An arginine on a helix of the target sits at the centre of this site, with residues from both antibody chains gathered around it. The target is an aromatic-ring-hydroxylating dioxygenase alpha subunit C-terminal domain-containing protein from Rhodobacterales, and the binder is an antibody Fv.

Target: MLVNSDALFPYPIEPGTRIVPEVTMRFPYRWWLNSELRLTADPEVRAAAFDLICISQDEDPPGTLPTNEEMLARMSGFTLDEWLRLMRRDPSPLHGWELANCGARGIRHYHPVCLRIAQEALSGDATP

Starting design: VH: QVQLQQWGAGLLKPSETLSLTCGVYGESFKGYSWSWVRQPPGKRLEWIGEINRKRRTLYHPSLKSRVTISLDMSKNQFSLNLTSVTAADTAVYFCARYDANEKPGLDPWGQGTLVTVSS VL: DIQMTQSPSFVSASVGDRVTITCRASQGVSNEFAWYQQKPGKAPKLVIYAASKLQSGVPSRFSGSGSGTEFTLTISSLQPEDFATYYCQHSYVYTSFGQGTKLEIK

Folding the sequences together gives this model.
Amino acid sequence: MLVNSDALFPYPIEPGTRIVPEVTMRFPYRWWLNSELRLTADPEVRAAAFDLICISQDEDPPGTLPTNEEMLARMSGFTLDEWLRLMRRDPSPLHGWELANCGARGIRHYHPVCLRIAQEALSGDATP
Amino acid sequence: QVQLQQWGAGLLKPSETLSLTCGVYGESFKGYSWSWVRQPPGKRLEWIGEINRKRRTLYHPSLKSRVTISLDMSKNQFSLNLTSVTAADTAVYFCARYDANEKPGLDPWGQGTLVTVSS
Amino acid sequence: DIQMTQSPSFVSASVGDRVTITCRASQGVSNEFAWYQQKPGKAPKLVIYAASKLQSGVPSRFSGSGSGTEFTLTISSLQPEDFATYYCQHSYVYTSFGQGTKLEIK
Repeated sequence: MLVNSDALFPYPIEPGTRIVPEVTMRFPYRWWLNSELRLTADPEVRAAAFDLICISQDEDPPGTLPTNEEMLARMSGFTLDEWLRLMRRDPSPLHGWELANCGARGIRHYHPVCLRIAQEALSGDATP
Repeated sequence: QVQLQQWGAGLLKPSETLSLTCGVYGESFKGYSWSWVRQPPGKRLEWIGEINRKRRTLYHPSLKSRVTISLDMSKNQFSLNLTSVTAADTAVYFCARYDANEKPGLDPWGQGTLVTVSS
Repeated sequence: DIQMTQSPSFVSASVGDRVTITCRASQGVSNEFAWYQQKPGKAPKLVIYAASKLQSGVPSRFSGSGSGTEFTLTISSLQPEDFATYYCQHSYVYTSFGQGTKLEIK
């Protein structure tokens, strides 16, 4: 992926920041239930997308995902071929994800909703 | 009705970069991906790769190291760059639209551009 | 990569004949399978998509069938405009085409 990182959204959570294991995420279920992805995607795509939302909260920075397809496949529990097949769909498992400059962590995917969830968890707004 | 028209230089020397552009007329990019396919003289069609509206690319592994497909939504165009060409890259190059969801198939196609790489 | 092998490579037939072309995939593909018609100097034209569904504007004498690793295109009564080269194609992970079947007038 050849992208000018200086032109990308500067991700607001600093590298090395971690959400502690005791915090649970506040999932915005009304957003999910009304999302284009949930309403129109194939069930396997929808399931993968939900898992990635959860997985991103344990990433560095929280709320992000790597860009490497083989890593995304492994994280999602798919072979690379299975993952690539899902990614040809519209919506795909990464529907709503964008690229961001994550500083020392490089270019990563972020999702605005996953960022909000992570910020709430870091600020102590999340329900324990 | 969607129409595809393509243009670019048709005669190259070895080691040059092939560059073709396809214009999309009559439809938005939503829900489709945009492909390049080539056909060497007398041989089968060879899929090169595709790009979608999110600029996600998928390239045939045999060409991945040399291929770049780009999208310019403001001009309704997508392009193919193939670096370090040789005589083996001589072919008619087509752009085409792909619908992964309801009609898995390539339709419509551009008119084709013969690209010849001198020996 | 999934390899596509068509048979026969060449058919000589008369107007009114029934013709069947077979395409075999090296491993199973889903219904992400299509057939194309190509005339000399022209771009391919989609005939069948999703293994068996007829593309808009294509005559009903064309039909597709098959699943798994073996797929067929049938033309029930050849017309003069049907003499062309036919390609099968899968788009399971990547996209790949068969080597083609040339259909010529006897």

None of these binders has been made or assayed, so all structures and outcomes are computed. Numbering is sequential along each chain, and antibody residues are marked heavy or light.

That arginine is the target's Arg88. At the start it meets heavy Glu50, heavy Leu58 and the light CDR3 loop. Around it, the target offers basic Arg85 and Arg89, acidic Glu69, Asp81 and Asp90, and nonpolar Leu84 and Met87.

## Round 1: heavy 33

What does heavy S33G do in CDR1?

Prediction: The replacement is neutral and is not kept. Neither serine nor glycine holds a lasting contact with the target. Light Tyr94 loses its backbone hydrogen bond to the target's Arg88, at no evident cost.

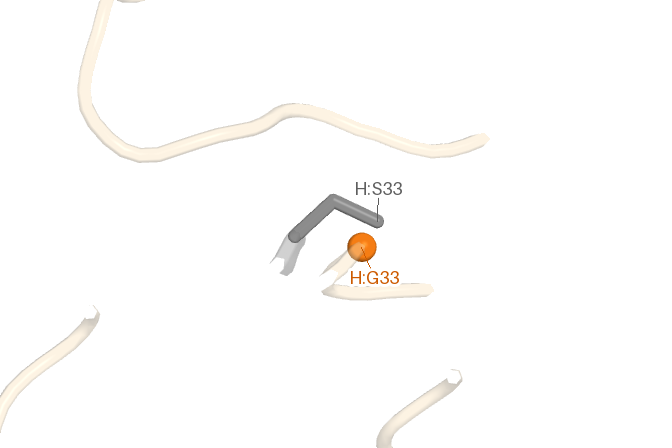
Heavy S33G, with the old side chain gray and the new one orange; target residues, blue in close-ups, are too distant to appear. Throughout, dashed lines are the polar contacts of just the one model drawn; the discussion ignores those that don't recur across predictions.

## Round 2: light 91 and 92

How do light S91R and Y92N fare together in CDR3?

Prediction: Computed binding goes down sharply. Light Ser91 originally makes a backbone hydrogen bond to the target's Arg88, and light Tyr92 rests against Arg85; the variant cannot be placed reliably. Charge repulsion or the lost ring could be responsible.

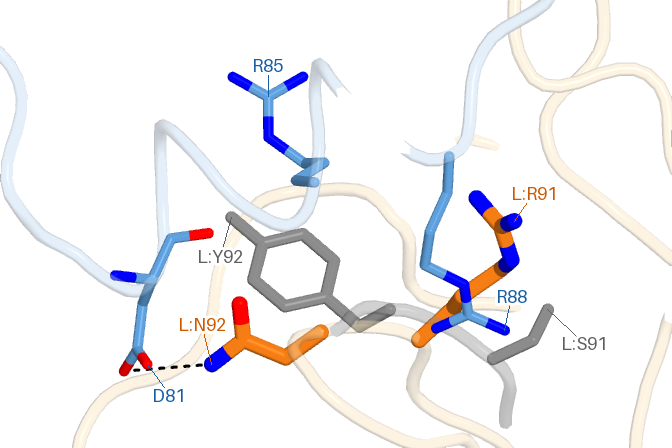
Light S91R and Y92N, with target Asp81, Arg85 and Arg88.

## Round 3: heavy 56 and 100

What follows from heavy R56V in CDR2 with heavy A100D in CDR3?

Prediction: The pair comes out far behind, with no dependable modelled complex. Valine cannot reproduce heavy Arg56's salt bridge to the target's Glu69, and may also miss Met87. Heavy Ala100 only grazes Arg88 and Arg89 beforehand. The two effects cannot be separated here.

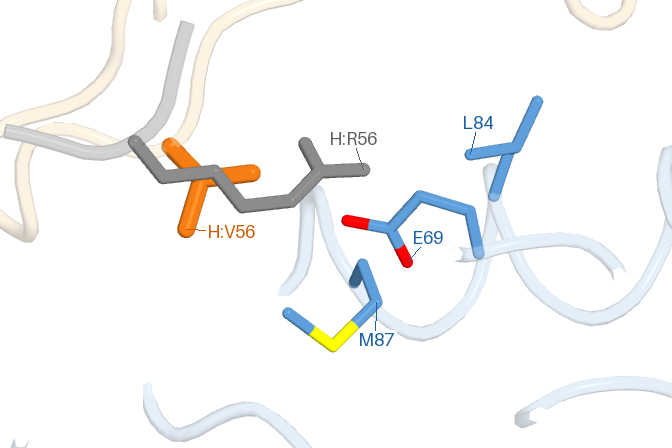
Heavy R56V, with target Glu69, Leu84 and Met87.

## Round 4: heavy 50

How does heavy E50Y, in CDR2, affect binding?

Prediction: It performs about equally in silico and is not kept. The salt bridge to the target's Arg88 gives way to ring packing. Heavy Leu58 and light Ser91 lose their Arg88 contacts, and heavy Asn101 stops pressing against Asp90. Aromatic rings pair well with arginine, which may compensate.

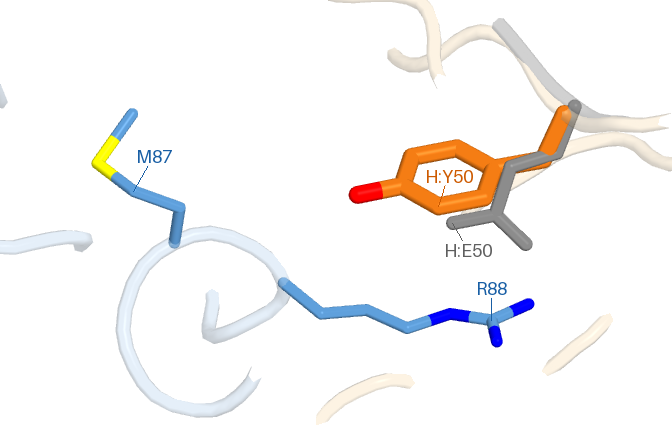
Heavy E50Y, with target Met87 and Arg88.

## Round 5: heavy 50 and light 95

What about heavy E50Q combined with light T95W in CDR3?

Prediction: Together they are strongly deleterious, leaving the binding geometry uncertain. Both original residues hold the target's Arg88, glutamate by a salt bridge and threonine by a hydrogen bond. Removing the charge while adding bulk may disrupt that arrangement.

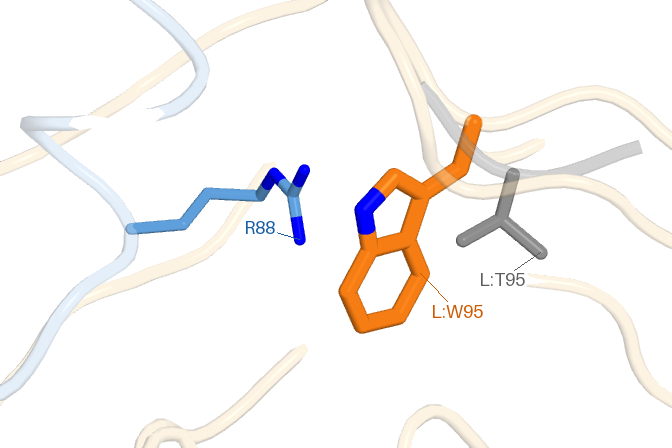
Light T95W, with target Arg88.

## Round 6: heavy 50

What happens with heavy E50D alone?

Prediction: It is expected to reduce affinity greatly, and no convincing complex emerges. Aspartate keeps the charge but is one carbon shorter. Since tyrosine is tolerated here, reaching the target's Arg88 seems to matter more than carrying a negative charge.

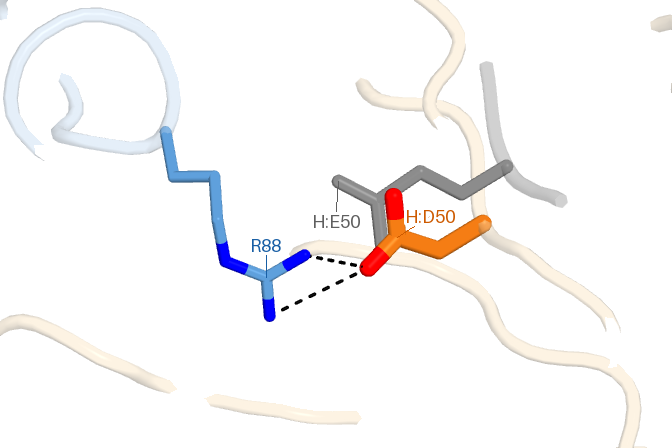
Heavy E50D, with target Arg88.

## Round 7: heavy 53

Does heavy R53K, in CDR2, change anything?

Prediction: Computed binding stays level, and arginine remains. Its salt bridge to the target's Asp90 disappears, with lysine finding no stable partner. That bridge apparently contributes little.

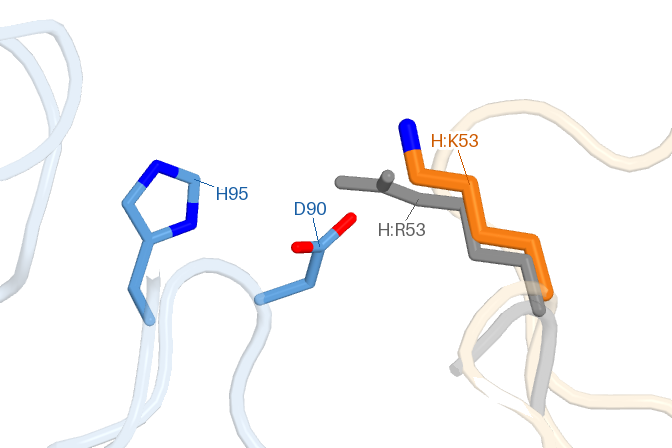
Heavy R53K, with target Asp90 and His95.

## Round 8: light 32

Where does light E32D, in CDR1, leave the design?

Prediction: It comes out ahead and becomes the best design so far. Glutamate bridges the target's Arg85 and Arg89, whereas aspartate here bridges only Arg85. Meanwhile, heavy Lys30 gains a salt bridge to Glu36. The shorter acid may let the antibody settle differently, though the local contacts alone do not explain the gain.

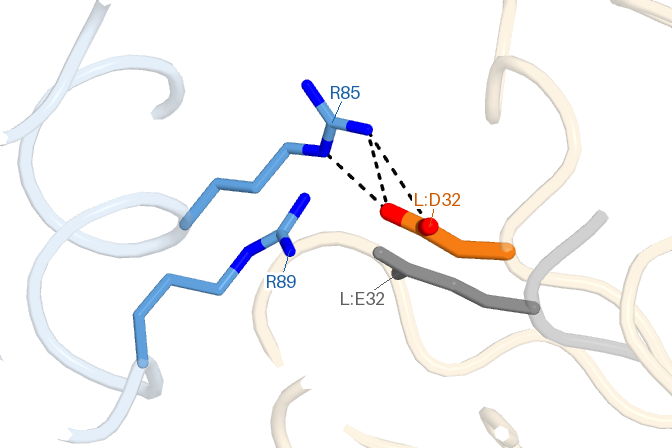
Light E32D, with target Arg85 and Arg89.

## Round 9: light 91 and 94

On this background, what do light S91T and Y94H do in CDR3?

Prediction: The pair is neutral and is set aside. Threonine preserves the backbone hydrogen bond to the target's Arg88, while histidine loses tyrosine's and merely brushes Leu84. Heavy Glu50 gains packing against Arg88, perhaps offsetting the loss.

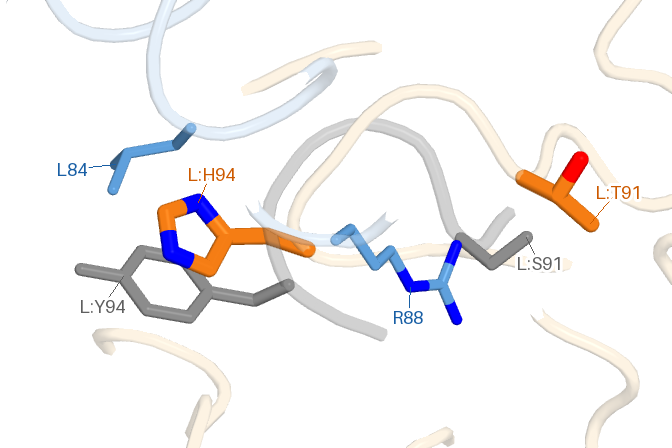
Light S91T and Y94H, with target Leu84 and Arg88.

## Round 10: heavy 58 and light 95

How does heavy L58I in CDR2 combine with light T95Y?

Prediction: The variant underperforms the best design so far. Light Tyr95 keeps a hydrogen bond to the target's Arg88 and lies against it, and heavy Glu50 gains packing there too. However, isoleucine largely loses leucine's contact with Arg88, and light Tyr94 loses its backbone bond. Crowding is plausible, but neither replacement is isolated.

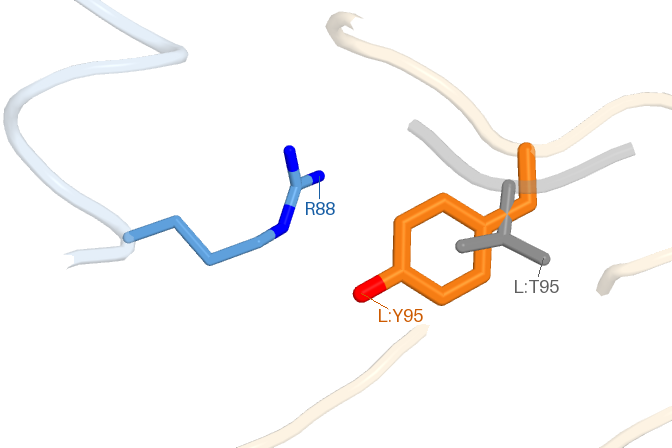
Light T95Y, with target Arg88.

## Round 11: heavy 56

What is the effect of heavy R56I by itself?

Prediction: Computed binding falls steeply, and the antibody's placement becomes unreliable. Arginine offers a charged tip to the target's Glu69 and a long stem to Met87. Isoleucine, like valine in round 3, lacks both charge and reach, which probably explains the loss.

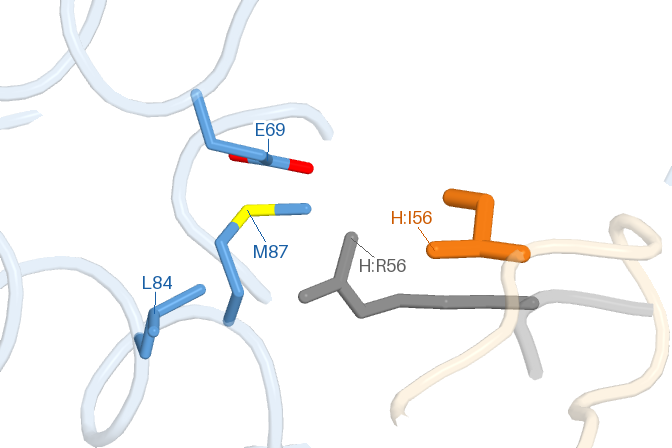
Heavy R56I, with target Glu69, Leu84 and Met87.

## Round 12: heavy 104

What does heavy P104Y bring to CDR3?

Prediction: It is expected to enhance affinity greatly and joins light E32D in the best design so far. Proline has no persistent target contact, whereas tyrosine lies against the target's Arg89 and hydrogen-bonds to Asp42. Heavy Lys30 and Arg53 gain contacts with Glu36, and heavy Asn101 bonds to the Thr40 backbone. The ring probably fills unused space beside Arg89.

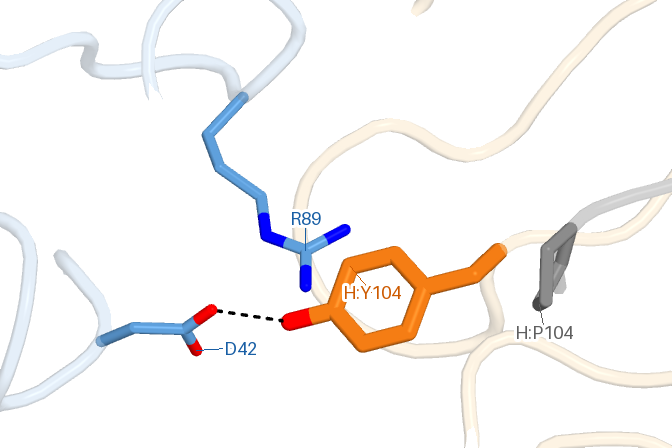
Heavy P104Y, with target Asp42 and Arg89.

## Round 13: heavy 29

How does heavy F29Y, in CDR1, compare?

Prediction: It comes out level and is not kept. Either ring only skims the target's Asp90. Heavy Ala100 loses its packing against Arg89 and its backbone bond with Asp90, and heavy Asn101 releases Thr40, apparently at little cost.

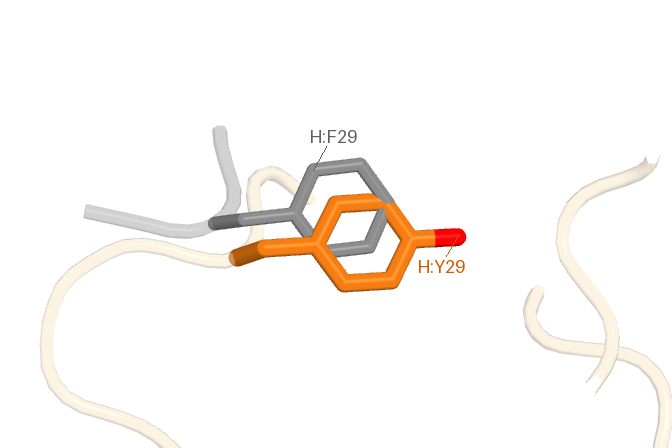
Heavy F29Y, with no target residue near enough to draw.

## Round 14: light 94

What comes of light Y94R?

Prediction: Computed binding is essentially unchanged, so tyrosine stays. Arginine retains the backbone hydrogen bond to the target's Arg88, although light Val93 loses its own. A contact made through the backbone may explain why such different side chains are tolerated.

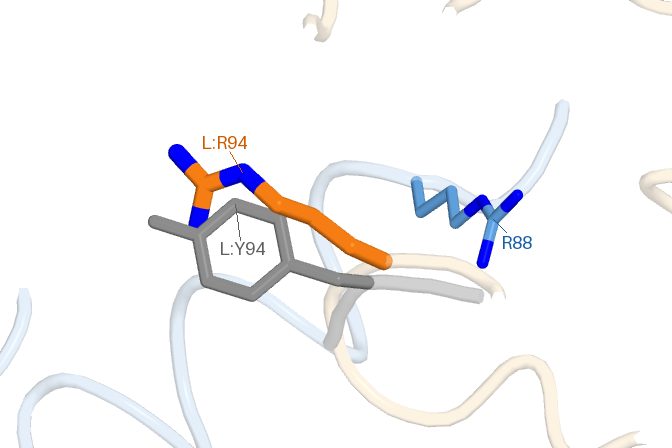
Light Y94R, with target Arg88.

## Round 15: heavy 29 and light 93

What if heavy F29Y accompanies light V93N in CDR3?

Prediction: The pair is beneficial, and both are kept. Asparagine preserves valine's packing against the target's Asp81 and Leu84 and its backbone bond to Arg88, while adding a hydrogen bond to Asp81. Light Gln27 and Tyr92 also gain contacts with Asp81, and light Tyr94 with Leu84. Heavy Tyr29 remains peripheral, and the losses of round 13 recur. Since F29Y alone is neutral, the gain probably comes from V93N, whose amide suits a neighbouring acid.

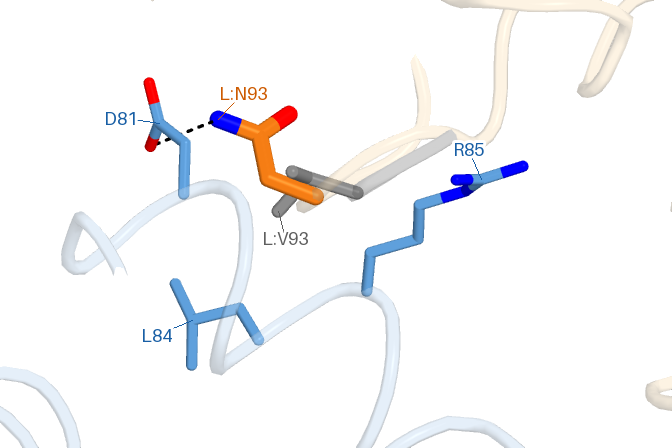
Light V93N, with target Asp81, Leu84 and Arg85.

## What the target wants

The best design overall carries heavy F29Y and P104Y with light E32D and V93N. It far outperforms the start in silico, with a confidently modelled interface. In this model, light Asp32 bridges both of the target's Arg85 and Arg89, and heavy Tyr104 keeps its Arg89 contact but not its bond to Asp42.

Final design: VH: QVQLQQWGAGLLKPSETLSLTCGVYGESYKGYSWSWVRQPPGKRLEWIGEINRKRRTLYHPSLKSRVTISLDMSKNQFSLNLTSVTAADTAVYFCARYDANEKYGLDPWGQGTLVTVSS VL: DIQMTQSPSFVSASVGDRVTITCRASQGVSNDFAWYQQKPGKAPKLVIYAASKLQSGVPSRFSGSGSGTEFTLTISSLQPEDFATYYCQHSYNYTSFGQGTKLEIK

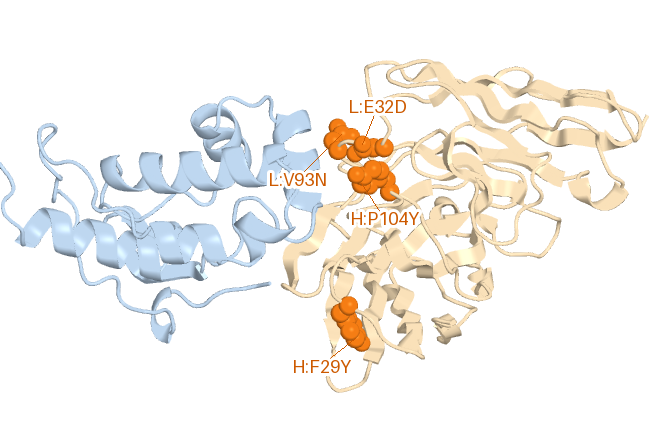
The final complex, with the target pale blue, the binder pale orange and side chains that differ from the start as orange spheres.

The predictions favor enclosing the target's Arg88 with glutamate or tyrosine at heavy 50, leucine at heavy 58, threonine at light 95 and the light CDR3 backbone. They also favor arginine at heavy 56 for Glu69 and Met87, tyrosine at heavy 104 for Arg89, aspartate at light 32 for Arg85, and asparagine at light 93 for Asp81. Heavy 29, 33 and 53 and light 94 tolerate the replacements tried.

The predictions argue against aspartate at heavy 50 and branched nonpolar residues at heavy 56. Bulky residues at light 91 or 95, and losing the ring at light 92, also look unfavorable, though that evidence comes only from paired replacements.